Researcher: This site asks a binder to cover exposed aromatic and aliphatic side chains while accommodating the aspartates and histidines around them. The target is a glutaredoxin family protein from Tessaracoccus.

Target sequence: MAPAARVRLLTRSGCHLCEDAERIVQRTCQARGATYALVDVDSDEALKAEFSDHVPVLIIDDVVRSYWFVDEAALANWL

Starting minibinder, 78 residues: SSEPERIAYEFLKEIFRAEGVETASEVHEKYRDRLEDPEVIEAVARFFKDDFSPRTIERFRELMGEDGEEFFEFMRAN

The two are predicted to dock like this:
Amino acid sequence: MAPAARVRLLTRSGCHLCEDAERIVQRTCQARGATYALVDVDSDEALKAEFSDHVPVLIIDDVVRSYWFVDEAALANWL
Amino acid sequence: SSEPERIAYEFLKEIFRAEGVETASEVHEKYRDRLEDPEVIEAVARFFKDDFSPRTIERFRELMGEDGEEFFEFMRAN
């Protein structure tokens, strides 16, 4: 079993932009042999308070890397 | 997603990655022909309507400057 995923994508139910971001994250992680986890921002009050207006949020190794949009080349470079 | 939606996503992504108004203007110009397609404009408008928070819209205006005001007026007309 791999350790906890380096890549977290904070999302919300019914978020169309989140669907687009996940496609990019899934594709890029697969190409680089990395894993990712989806985190429902509304399931954690601290995440909701901090990130509700910024979803989807890309977090890599506990560092926020982007809000709203995921750039495939940039993600690949951080992996 | 559809080709117009993909184009809209990439356009907005490049705008939000811009480091200032001049760079955002270059992105807007790069996409100018594709943004004449009504389906692409509708896809951009849907992102604004369905996905953008007030904070996201504020950021878009900051990045686009005068071009953003014209862009919002264009979208309202459609």

How do the two meet?

Modeller: The binder's first, third and fourth helices and a connecting loop face the target's helical His16, Leu17 and Asp20, and its loop residues Asp53, Trp68, Phe69 and Asp71. All structures and effects here are predicted rather than measured, so real binding may differ.

Researcher: What happens when the binder takes Ser1Gly, Glu5Gln, Leu12Asn and Arg59Lys?

Modeller: It ranks worse, with no reliable placement on the target. Glu5Gln removes a like charge near target Asp20, but Leu12Asn makes a contact with target Phe69 polar, and Arg59Lys alters one with target Trp68. Their separate effects are unknown.

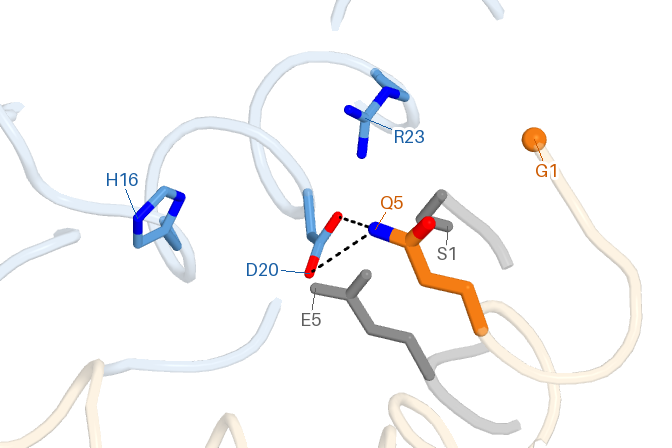
Glu5Gln and Ser1Gly, with old side chains gray, new ones orange, and target His16, Asp20 and Arg23 blue. The close-ups each come from a single predicted structure, whose polar contacts are dashed; the discussion ignores those that don't recur across predictions.

Researcher: What about Leu12Lys, Phe47Gly, Asp51Glu and Ser53Leu?

Modeller: A large predicted loss, and the binding geometry becomes uncertain. Binder Leu12 and Phe47 cover target Phe69 and Leu17 in the baseline, while binder Asp51 and Ser53 hydrogen-bond to target backbone. Both kinds of contact probably suffer.

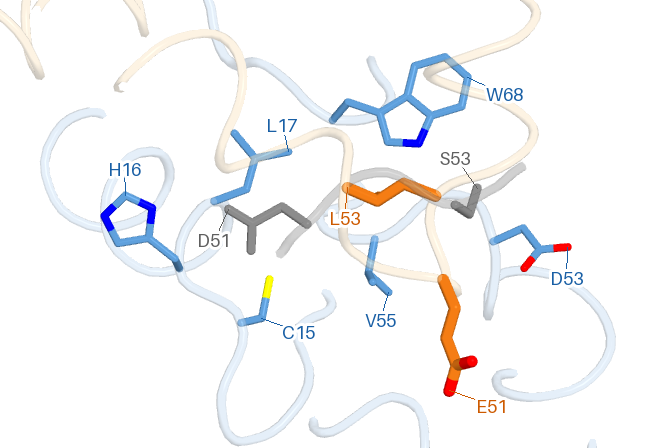
Asp51Glu and Ser53Leu overlaid on the earlier pose, with target His16, Leu17 and Asp53.

Researcher: And Ser1His, Phe47Val and Phe52Ile?

Modeller: The calculation strongly disfavors them and finds no dependable arrangement. Binder Ser1 only grazes the target, but the two phenylalanines rest against target Leu17 and Phe69, which shorter, branched side chains may cover poorly.

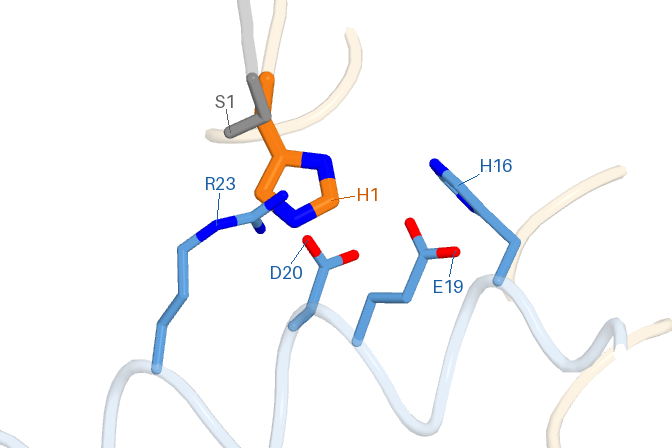
Ser1His overlaid on the earlier pose, with target Asp20 and Arg23.

Researcher: How do Arg17Asn, Asp51Gly, Phe52Ile and Arg55Tyr fare?

Modeller: That variant is predicted to bind more weakly, its position unresolved. It removes the side chains that form a salt bridge with target Asp71 and hydrogen bonds with the backbone of target His16 and Leu17, though no single mutation can be blamed.

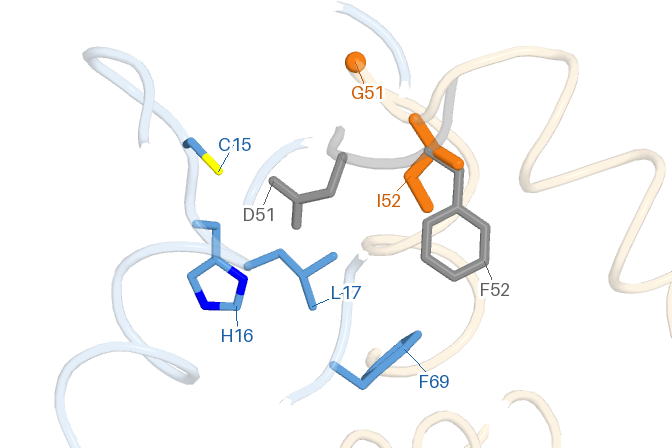
Asp51Gly and Phe52Ile overlaid on the earlier pose, with target His16, Leu17 and Phe69.

Researcher: What does Phe47Tyr do in the third helix?

Modeller: It is predicted to bind more tightly and becomes the baseline. The ring still lies against target Leu17, and the added hydroxyl hydrogen-bonds to target Asp20. Tyrosine plausibly suits this border between nonpolar and charged surface.

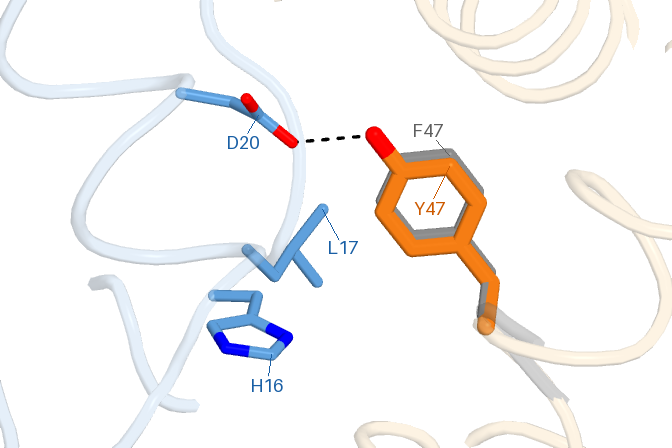
Phe47Tyr with target His16, Leu17 and Asp20.

Researcher: Next, Phe16Glu, Asp51Thr and Ser53Arg?

Modeller: They rank far worse, without a trustworthy pose. A carboxylate replaces the ring covering target Trp68 and Phe69, where burying charge is probably costly. Both residues that bond to backbone at target His16, Leu17 and Asp53 also change.

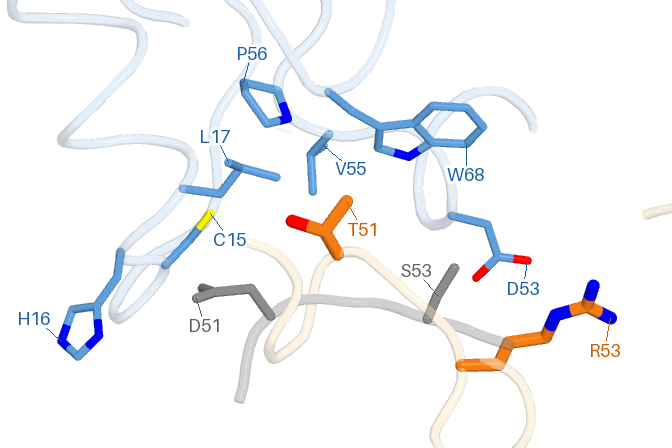
Asp51Thr and Ser53Arg overlaid on the earlier pose, with target His16, Leu17 and Asp53.

Researcher: And Glu10Asn in the first helix?

Modeller: It is predicted to be neutral, and the baseline stays. Neither side chain makes a consistent contact with the target.

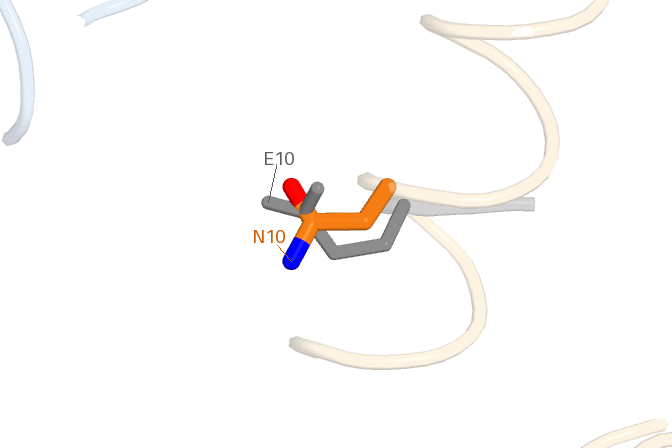
Glu10Asn, with no target residue near enough to draw.

Researcher: What comes of Arg17Leu, Arg34Gln, Pro54Ala and Thr56Gly?

Modeller: A predicted gain, and all four carry forward. Binder position 17 gives up its salt bridge to target Asp71, but the leucine stays against that residue and reaches target Phe69. Thr56Gly loses a hydrogen bond to target Trp68, which binder Phe52 now contacts. Binder positions 34 and 54 have no steady contacts. Better nonpolar coverage may outweigh the lost polar bonds, but this step isolates no cause.

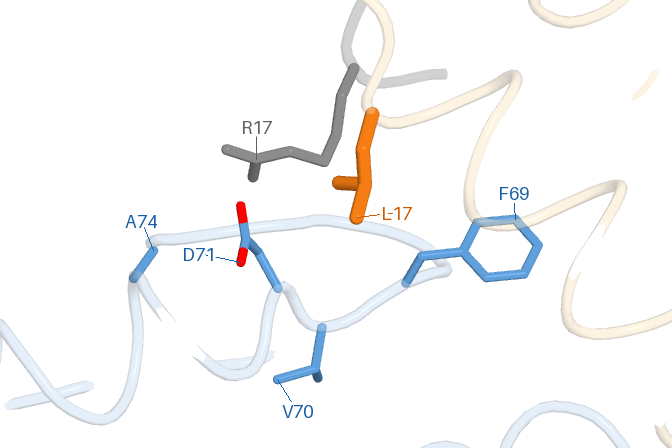
Arg17Leu with target Phe69, Val70 and Asp71.

Researcher: How about Leu12Met, Tyr47Leu, Phe48Met and Gly56Arg?

Modeller: These are predicted to be strongly deleterious. Binder Leu47 still touches target Leu17 but loses target His16 and the bond to Asp20, while binder Phe52 loses target Leu17 and Trp68. The new arginine bonds to the backbone of target Val55 and leans on Trp68, perhaps displacing that phenylalanine.

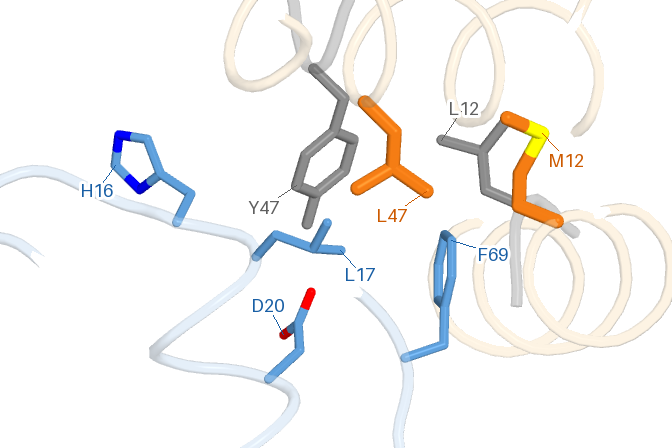
Tyr47Leu and Leu12Met with target Leu17, Asp20 and Phe69.

Researcher: And Tyr9Gln, Lys13Ile and Asp51Glu?

Modeller: Predicted binding is much weaker, with no clear docking position. Glutamine removes a ring spanning target Leu17, Asp20 and Phe69. Glutamate keeps the charge at binder position 51, but its extra length may misalign the hydrogen bonds to target backbone.

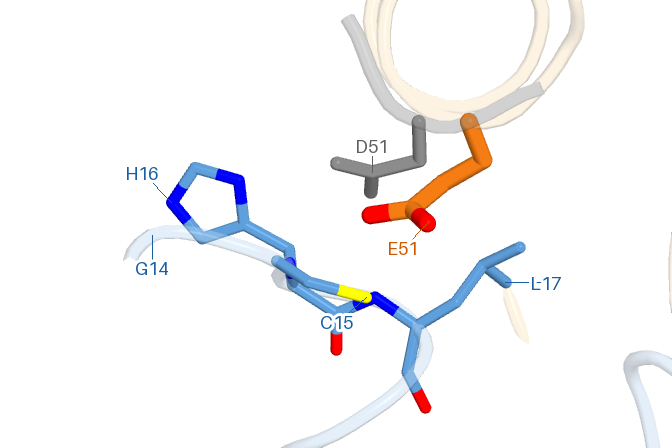
Asp51Glu overlaid on the earlier pose, with target Cys15, His16 and Leu17.

Researcher: What does the binder's Leu17Phe do?

Modeller: It ranks worse. The ring keeps target Phe69 and Asp71 and adds Ser66, while binder Lys13 gains a salt bridge to target Asp71. These added contacts do not explain the loss.

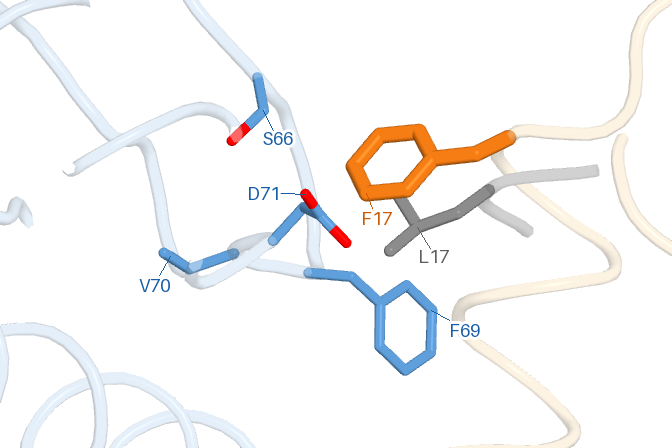
Binder Leu17Phe with target Ser66, Phe69 and Asp71.

Researcher: Next, Phe16Leu, Leu17Glu, Gly56Tyr and Arg59Leu?

Modeller: The set is strongly disfavored by the calculation, and its placement is uncertain. All four positions border target Trp68 or Phe69, so packing there may be disrupted. The glutamate could also repel target Asp71.

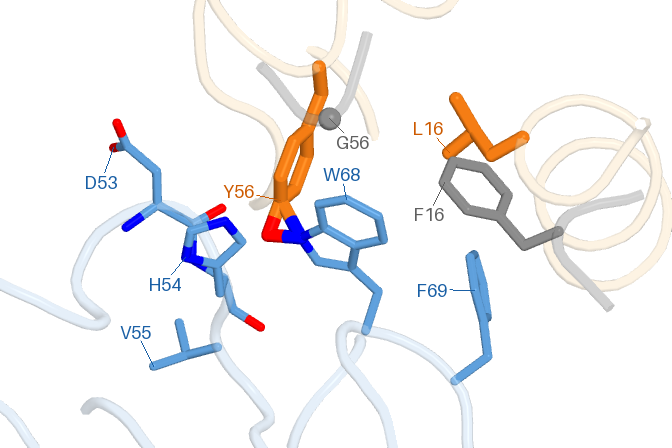
Phe16Leu and Gly56Tyr with target His54, Trp68 and Phe69.

Researcher: What about Phe52Thr in the binder's loop?

Modeller: That brings a large predicted loss. Phenylalanine spans target Leu17, Trp68 and Phe69, whereas threonine leaves all three and touches target Arg12. It seems too small and polar for this hydrophobic patch.

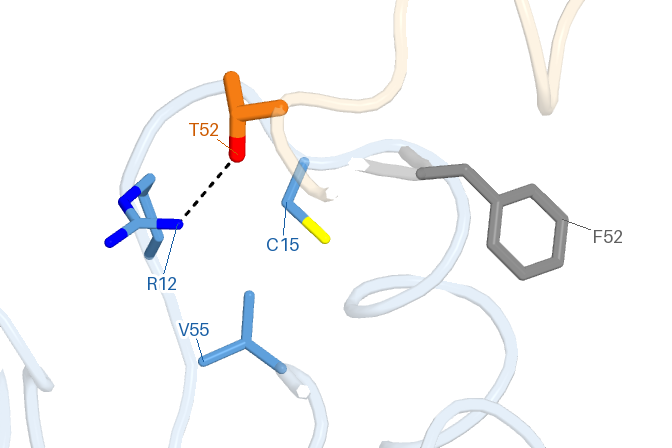
Phe52Thr, with the old binder overlaid on the new pose, beside target Arg12, Cys15 and Val55.

Researcher: And Phe52Leu?

Modeller: It ranks about the same, so phenylalanine stays. Leucine keeps only target Trp68, while binder Tyr9 regains target Ile24 and a backbone bond to Val70. Compared with threonine, this suggests that suitably shaped nonpolar bulk matters more here than aromaticity.

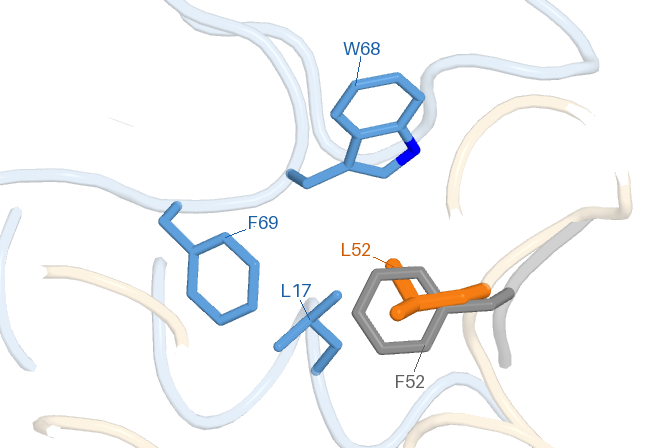
Phe52Leu with target Leu17, Trp68 and Phe69.

Researcher: How do Lys13Leu, Phe16Trp, Asp51His and Arg55His fare?

Modeller: They rank far worse, and no convincing complex emerges. Histidine removes the carboxylate that bonds to the backbone of target His16 and Leu17, and tryptophan may crowd target Trp68 and Phe69. Either could contribute.

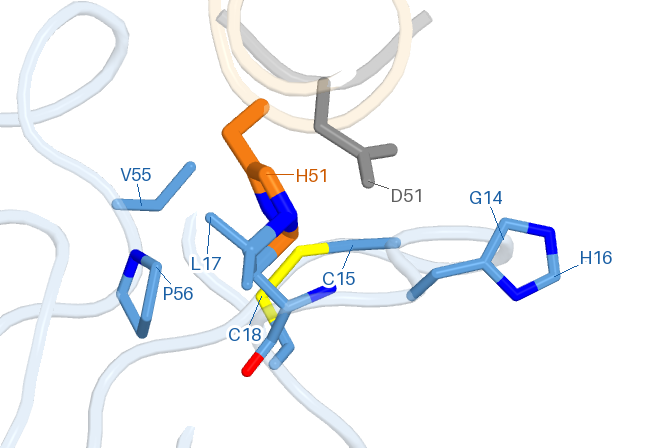
Asp51His with target Cys15, His16, Leu17 and Cys18.

Researcher: What does Phe16Met do alone?

Modeller: It is predicted to bind much more weakly. Methionine still touches target Trp68 and Phe69, but binder Phe52 loses its contact with that tryptophan. The flat, rigid phenyl ring may both fit the target's aromatic pair and support neighboring packing.

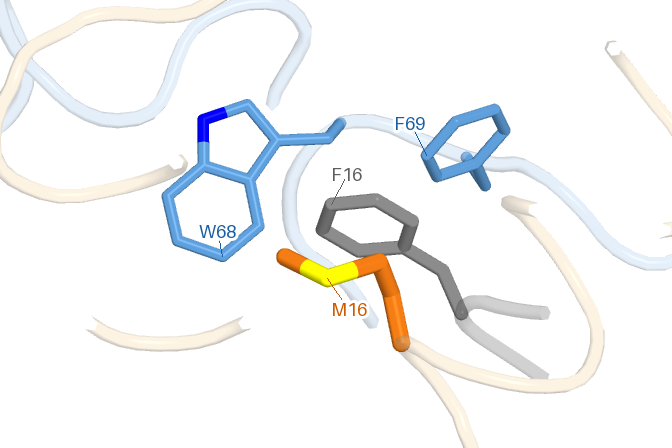
Phe16Met with target Trp68 and Phe69.

Researcher: And Leu12Val, Phe16Trp, Ser53Ala and Arg55Phe?

Modeller: The predicted loss is large, leaving the pose in doubt. Alanine lacks the hydroxyl for bonding to the backbone of target Asp53, and the other mutations reshape the surface facing target His54, Trp68 and Phe69. Tryptophan may fit poorly, but again it is not isolated.

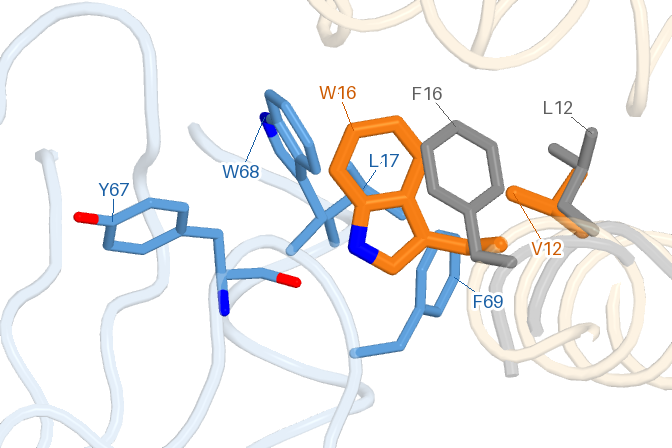
Phe16Trp and Leu12Val overlaid on the earlier pose, with target Leu17, Trp68 and Phe69.

Researcher: What comes of Tyr9Phe, Tyr47Phe and Arg55Val?

Modeller: This step is favored by the calculation and becomes the baseline. Binder Phe9 keeps target Leu17, Asp20 and Phe69, and binder Val55 adds target Asp53 to its contacts with His54 and Trp68. Tyr47Phe gives up the hydrogen bond to target Asp20, but binder Lys13 now forms a salt bridge there, perhaps making the hydroxyl dispensable. Binder Asp51 also gains a hydrogen bond to target His16. The credit belongs to the combination.

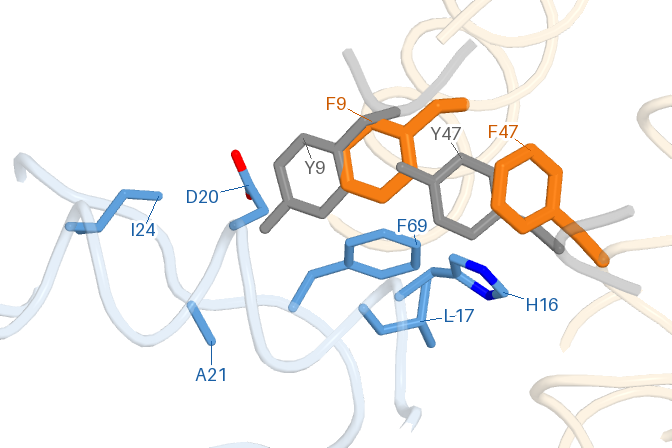
Tyr9Phe and Tyr47Phe with target His16, Leu17, Asp20 and Phe69.

Researcher: How about Phe9Tyr, Val55Arg and Met64Leu?

Modeller: They are predicted to be deleterious. Binder Arg55 loses target Asp53, and both the salt bridge to target Asp20 and the added bond to target His16 disappear. Binder position 64 has no steady target contact, so the two reversions are likelier causes, though an effect on the fold remains possible.

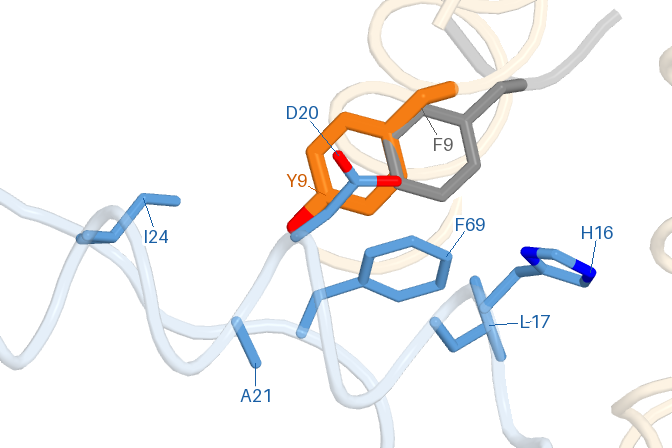
Phe9Tyr with target Leu17, Asp20 and Phe69.

Researcher: Which design ranks best overall?

Modeller: The one carrying Tyr9Phe, Arg17Leu, Arg34Gln, Pro54Ala, Arg55Val and Thr56Gly, with position 47 back at phenylalanine. It ranks far better than the start, with a confidently predicted interface.

Final sequence: SSEPERIAFEFLKEIFLAEGVETASEVHEKYRDQLEDPEVIEAVARFFKDDFSAVGIERFRELMGEDGEEFFEFMRAN

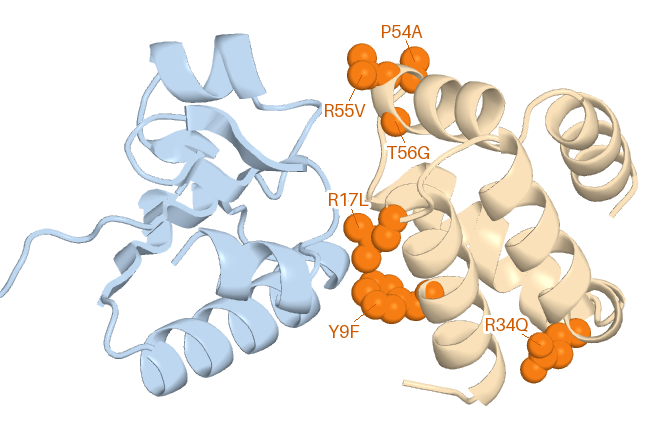
The final complex, with the target pale blue, the binder pale orange, and side chains that differ from the start as orange spheres.

Researcher: So what does this target want from a binder?

Modeller: The predictions favor a fitted nonpolar cover over target Leu17, Trp68 and Phe69. On the binder, that means phenylalanine at 16, phenylalanine or leucine at 52, and leucine rather than phenylalanine at 17. Binder Phe9 and Val55 extend that cover, though they are favored only as part of a combination, and binder Arg59 flanks target Trp68.

Around the edge, the favored design holds binder Asp51 against the backbone and side chain of target His16, pairs binder Lys13 with target Asp20, and sets binder Ser53 beside target Asp53.

The clearest things to avoid in the binder are flexible methionine at 16 and small, polar threonine at 52. Every variant replacing binder Asp51 also ranks worse, although always alongside other mutations. Extra contacts alone do not ensure a predicted gain, and side-chain shape against the target's aromatic pair appears to matter more.